Student: The target is Pseudomonas aeruginosa DsbA, a thiol:disulfide interchange protein: DDYTAGKEYVELSSPVPVSQPGKIEVVELFWYGCPHCYAFEPTIVPWSEKLPADVHFVRLPALFGGIWNVHGQMFLTLESMGVEHDVHNAVFEAIHKEHKKLATPEEMADFLAGKGVDKEKFLSTYNSFAIKGQMEKAKKLAMAYQVTGVPTMVVNGKYRFDIGSAGGPEETLKLADYLIEKERAAAKK

The starting design is a 93-residue minibinder: SDEEVFNRFFEEFIDEAVNKDLSPASIRNNFAALLYFFDEDSFDEEFRRFRRRLRRRLKEKGASKELIDFALRIADEAAEQYKSWAFGGSFDQ

Computed backbone of the complex, before any changes:
């Protein structure tokens, strides 16, 4: 493949440790409110569902202030409850098709209750110290990845790229596949 | 309410912009967070009010002329980019 560090992707000067040693980690930094993230969903979701067992796909909310943080807290709460996957598309559609802001925990809880998420459990988790800690961890990871926009991909804490640098949504996932194989080959040495 | 949330985030941005050395990317991402609250049908009217309020609040907080001019330029760029982004079509276009 004709990929060049500094062109399609950036190699981070200080690699960031992965969450599951022994697996190749792919991170998508995203925001539920981002139109480009929503447009990327039809491409990345099927790709993520077909990843082999040695690859760990993780979404990380970009916490750039304001509503970014409110929606990121919703994401982390839903992940902590084990239900984010079940409502992931519904949240995106609420924002982009139904034009809901989902700007307060009460508004989120009401919407999510209609999708089968326990309202009181959502609110108590959302307001918990555990989620506040996860918010701080997510902010530190995004800084370590040197991320300034979304959607952004990071492979194995070493390679960062986005749809613009890769040349399109399908090209982004082809680059991810290339970097996964590069890391798989390196791990066998 | 959405208006109360917007006003709190707006004032938090004003305070950060005056007290910190925010990067252009940080300012742009904060504007995306604020412009998120504007409806397509009233976007230009809401943005004109936002722009006047941004200039006024930065000045009231003691922001330099250079910071105010910079923030307004980024806001104008962000508004045009946001309209294309959010209202102009899918990513595949």
């Amino acid at each position: 493949d004709d990929y060049t560090a500094g062109k399609e992707y950036v190699e981070l000067s200080s690699p960031v440790p992965v969450s599951q040693p022994g697996k190749i980690e792919v991170v998508e930094l995203f925001w539920y409110g981002c139109p480009h993230c929503y447009a990327f969903e039809p491409t990345i979701v099927p790709w993520s569902e077909k990843l082999p067992a040695d690859v760990h796909f993780v979404r990380l909310p970009a916490l750039f202030g304001g509503i970014w943080n409110v929606h990121g807290q919703m994401f982390l709460t839903l992940e902590s409850m084990g239900v984010e996957h079940d409502v992931h598309n519904a949240v995106f559609e609420a924002i982009h098709k139904e034009h809901k802001k989902l700007a307060t925990p009460e508004e989120m809880a009401d919407f999510l209750a209609g999708k089968g998420v326990d309202k009181e459990k959502f609110l108590s988790t959302y307001n918990s110290f555990a989620i506040k800690g996860q918010m701080e961890k997510a902010k530190k990871l995004a800084m370590a990845y040197q991320v300034t926009g979304v959607p952004t991909m990071v492979v194995n804490g070493k390679y960062r790229f986005d749809i613009g640098s890769a040349g399109g949504p399908e090209e982004t996932l082809k680059l991810a596949d290339y970097l996964i194989e590069k890391e798989r080959a390196a791990a066998k040495k | 309410s959405d208006e109360e949330v917007f006003n709190r985030f707006f004032e938090e941005f004003i305070d950060e912009a005056v007290n910190k050395d925010l990067s252009p990317a940080s300012i742009r991402n904060n504007f995306a967070a604020l412009l998120y609250f504007f409806d397509e049908d009233s976007f230009d009217e809401e943005f004109r009010r936002f722009r006047r309020r941004l200039r006024r609040r930065l000045k009231e907080k003691g922001a330099s002329k250079e910071l105010i001019d910079f923030a307004l330029r980024i806001a104008d760029e962000a508004a045009e980019q946001y309209k294309s982004w959010a209202f102009g079509g899918s990513f595949d276009q």

How does it sit?

Tutor: Binder helix 2 sets N29 against target F64 and W68, and Y36 among target W31, G33, I67, H71, I95 and K101. Binder F9, on helix 1, covers target G66, I67 and V70, while binder W85, on helix 4, meets target P35 and H36. Every structure and binding verdict here comes from prediction, not measurement.

Student: Round one is F9Q+N29F+Y36L, at three of those contacts. Is it affinity-enhancing, affinity-reducing or neutral?

Tutor: Strongly affinity-reducing, by prediction, so the start remains our reference, the best design so far. No reliable pose emerges to show which change is responsible.

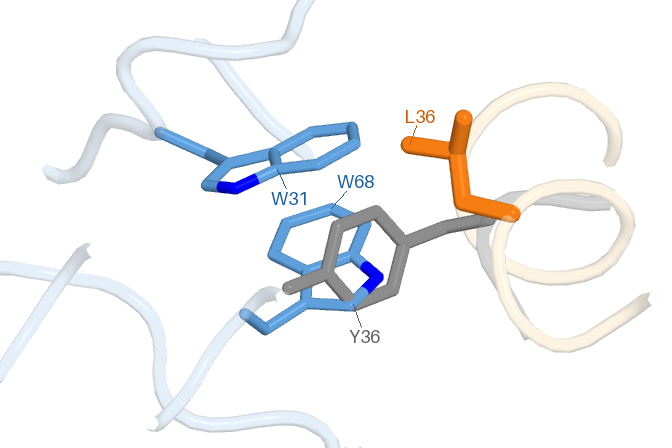
Y36L near target W31 and W68 (blue), with the old binder overlaid on the new pose, the old side chain gray and the new orange. In every panel, a dashed line is a polar contact in that particular model; the text follows the consensus of the predictions, so the two can differ.

Student: Would you expect D2N+A33G+F91Y to loosen the hold? D2 touches target K101, A33 grazes target I67 and W68, and F91 meets target H36, A39, I163 and P169.

Tutor: No, the predicted hold tightens, and this becomes the reference. N2 keeps its contact, binder G33 stays marginal, and Y91 retains only target A39. Removing a negative charge near target E107 may help, as may trimming position 33.

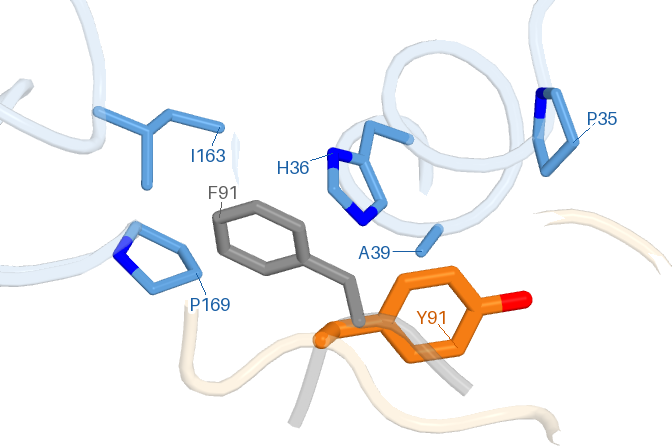
F91Y beside target P35, H36, A39, I163 and P169.

Student: True or false: N29F+G33L+Q93W strengthens binding. N29 hydrogen-bonds to the target's T148 backbone; Q93 has no steady partner.

Tutor: False; predicted binding gets far weaker. W93 reaches the patch around target I163, but F29 loses that bond and L33 presses on target W68. Added bulk probably unseats helix 2.

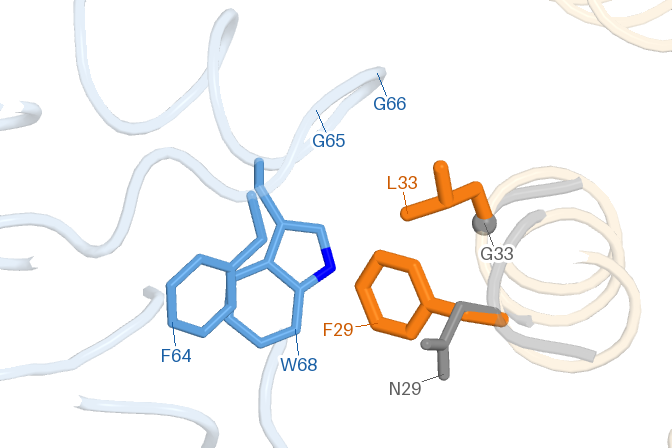
N29F+G33L near target F64 and W68, with the old binder overlaid on the new pose.

Student: Would Y36Q+S90N+Q93T be a step backward? Y36 fills its pocket, while S90 only brushes target H36.

Tutor: Yes, modelled binding worsens. T93 finds target P42, but Q36 no longer reaches target I67, H71 or I95. A polar amide seems a poor substitute for a ring in this largely hydrophobic pocket.

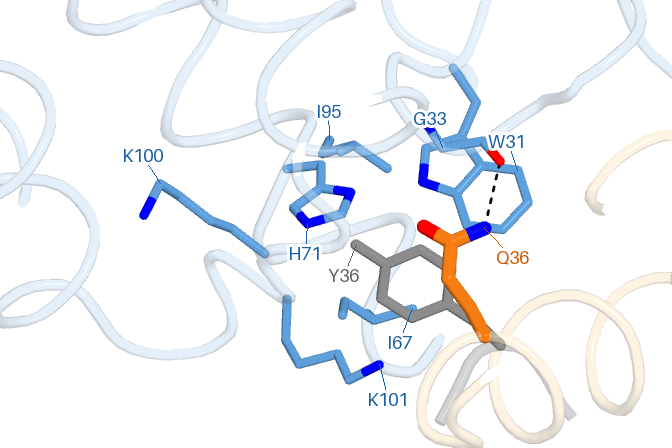
Y36Q among target W31, I67, H71 and I95.

Student: Would N2E+Y36R+F37W help engagement? Alongside Y36, F37 rests on target I67 and A103.

Tutor: No, it is expected to hinder it greatly. W37 keeps those contacts, but R36 trades much of the pocket packing for hydrogen bonds to the target backbone, and E2 approaches target E107. Lost packing and charge repulsion could both contribute.

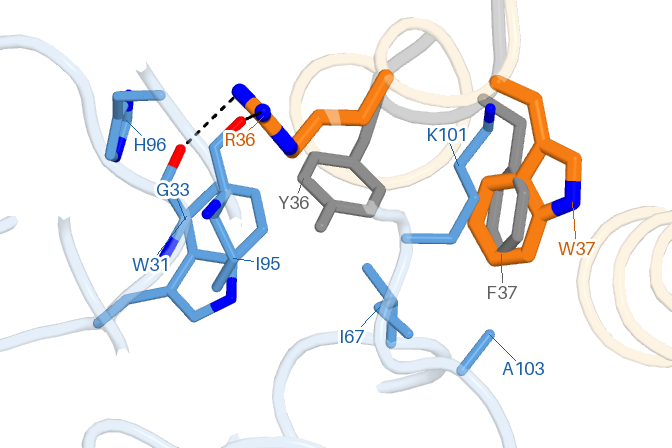
Y36R+F37W near target W31, I67, I95, K101 and A103.

Student: A25 lies against target T148. If I introduce A25D+N29I+F37D, does binding go down?

Tutor: Yes, predicted binding drops sharply, leaving no dependable pose. Placing carboxylates at two nonpolar contacts is plausibly costly, and isoleucine cannot supply N29's side-chain hydrogen bond.

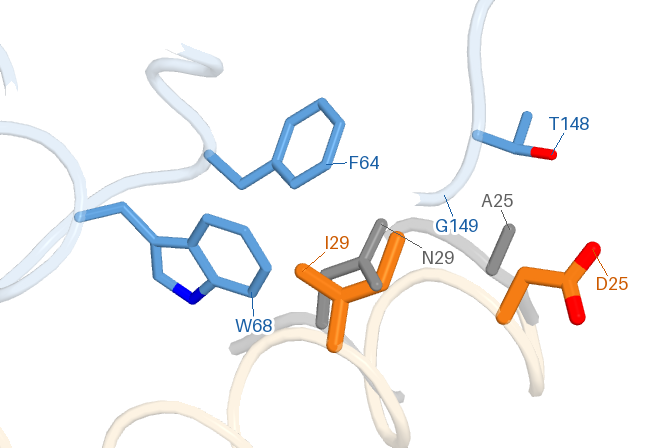
A25D+N29I near target F64, W68, T148 and G149.

Student: How would you classify F9Y+S23N+N29A? Unlike F9 and N29, S23 has no stable contact.

Tutor: Affinity-reducing, in the model. Y9 and A29 preserve the packing, but the bond to target T148 disappears. That suggests N29's amide matters, though it is not changed alone.

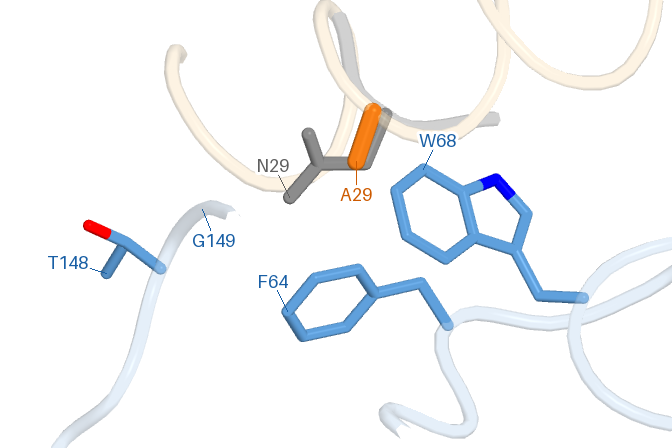
N29A near target F64, W68, T148 and G149.

Student: Would N2D+V5I+Y36F loosen the hold? V5 skims target A103 and T104, and Y36's hydroxyl bonds to the target's K101 backbone.

Tutor: No, the computed hold is about unchanged, and the reference stays. F36 keeps the pocket packing, so the hydroxyl looks dispensable. I5 sits more snugly, perhaps offsetting D2's charge near target E107.

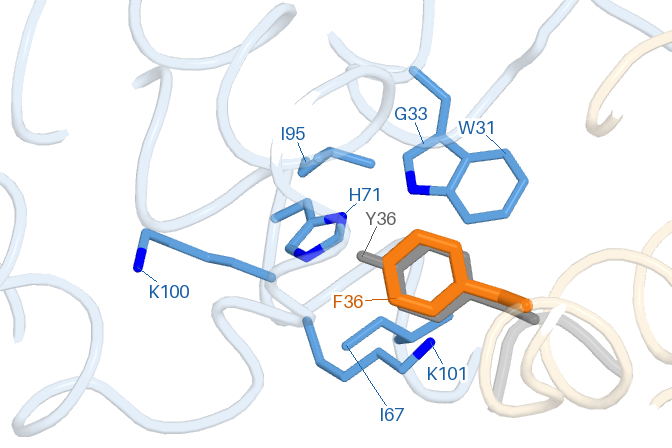
Y36F among target W31, I67, H71, I95 and K101.

Student: True or false: S1D+V5D+G33A strengthens binding. The old residues touch the target lightly at most.

Tutor: False; predicted binding is much weaker. Contacts at these positions hardly differ and explain little, though N2 loses target K101 and F9 loses target V70. The added charges or the methyl at 33 might shift the binder.

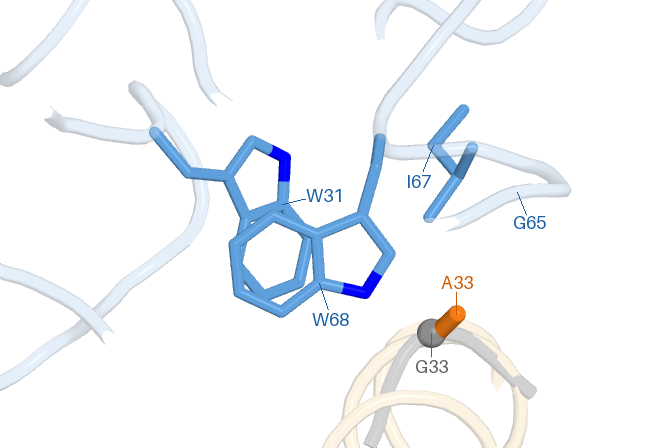
Binder G33A near target W31, G65, I67 and W68.

Student: Would A32L+Y36F+D92F be a step backward? A32 grazes target W31 and W68, and D92 has no lasting partner.

Tutor: No, a slight predicted step forward, giving a new reference. L32 stays peripheral, F36 fills the pocket, and F92 covers target H36, I163 and P169, a plausible hydrophobic gain. Binder R28 also bonds to the target's T148 backbone.

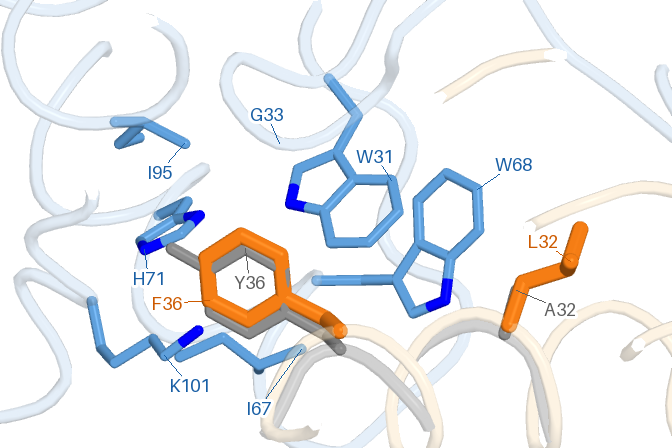
A32L+Y36F near target W31, I67, W68, H71 and I95.

Student: Would S26Y+D39E+F70L help engagement? Of these, only D39 makes steady contact, a salt bridge to target K101.

Tutor: Yes, it is predicted to help, and becomes the reference. The bridge fades, but Y26 lies on target F64, and binder N30 bonds to that residue's backbone. L70 makes no contact, so better coverage of this target loop is the likelier reason.

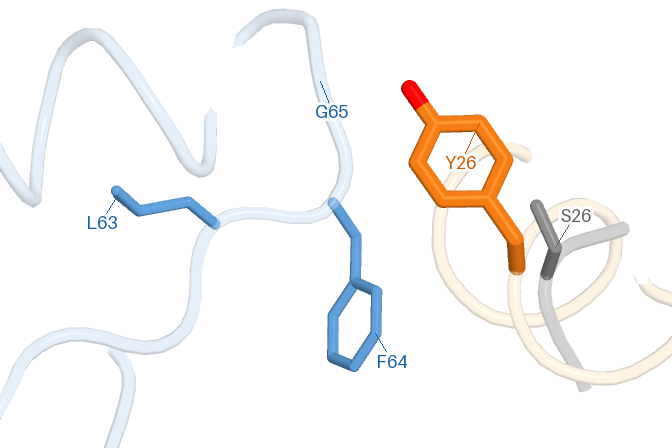
S26Y beside target L63, F64 and G65.

Student: So if I introduce N30E+E39Y+F92Q, replacing partners of target F64, K101 and I163, does binding go down?

Tutor: Yes, it drops in the prediction. Y39 leans on target K101, but E30 loses the backbone bond and Q92 leaves its patch. Glutamate's inability to donate a hydrogen bond and the missing ring may both count.

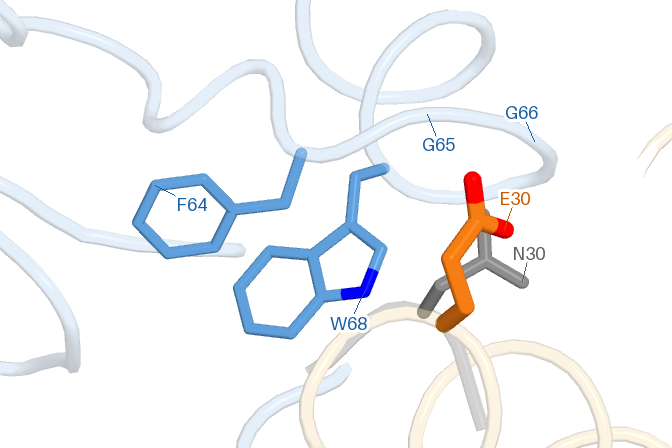
N30E near target F64, G65, G66 and W68.

Student: Classify N2W+F9Q+W85Q. N2 and F9 sit as before, and W85 now spans target W31, C34, P35 and H36.

Tutor: Affinity-reducing, as computed. Q85 keeps a hydrogen bond to target H36 but loses target W31 and C34. Q9 gives up target V70, and W2 leaves target K101. Polar contacts apparently cannot replace the aromatic surface.

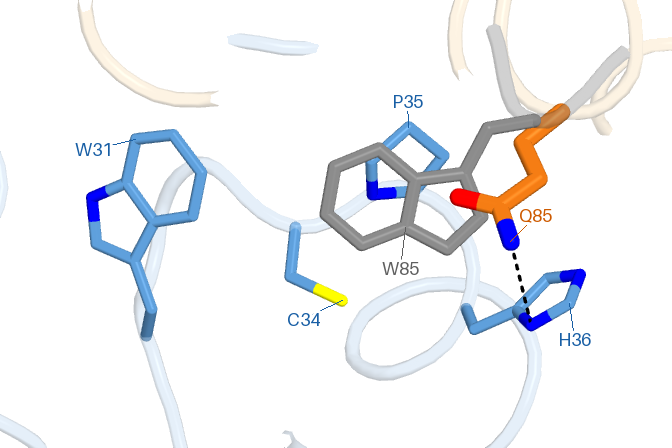
W85Q beside target W31, C34, P35 and H36.

Student: Would F9L+E40K+D41E loosen the hold? F9 covers target G66, I67 and V70; the two loop residues have no regular partners.

Tutor: Yes, the modelled hold loosens slightly. K40 and E41 remain unengaged, and L9 misses target V70, perhaps because leucine has less reach.

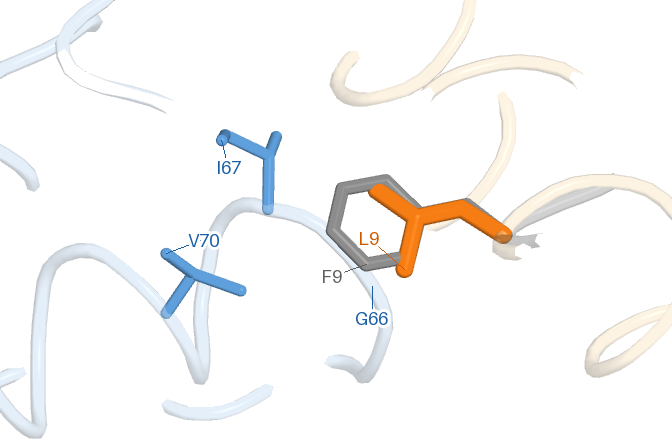
F9L against target G66, I67 and V70.

Student: Which design ranks best overall?

Tutor: The round eleven design, carrying D2N+S26Y+A32L+A33G+Y36F+D39E+F70L+F91Y+D92F. It ranks far above the start, with a confidently predicted interface: SNEEVFNRFFEEFIDEAVNKDLSPAYIRNNFLGLLFFFEEDSFDEEFRRFRRRLRRRLKEKGASKELIDLALRIADEAAEQYKSWAFGGSYFQ

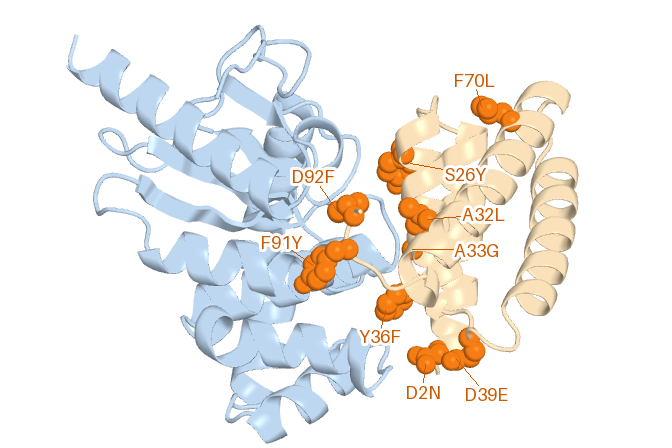
The final complex, with the target pale blue, the binder pale orange and side chains that differ from the start as orange spheres.

Student: What does this target want from a binder?

Tutor: The predictions favor aromatic packing supported by hydrogen bonds to the target backbone. On binder helix 2, that means phenylalanine or tyrosine at 36 for the pocket, F37 against target I67, Y26 on target F64, and asparagines at 29 and 30 bonding to target T148 and F64. Binder F9, W85 and F92 extend the packing around that helix.

They lean against polar replacements for those rings, bulk at binder positions 29 and 33, and acidic residues near the binder's N-terminus. Because every round combines changes, each single-position preference remains an inference.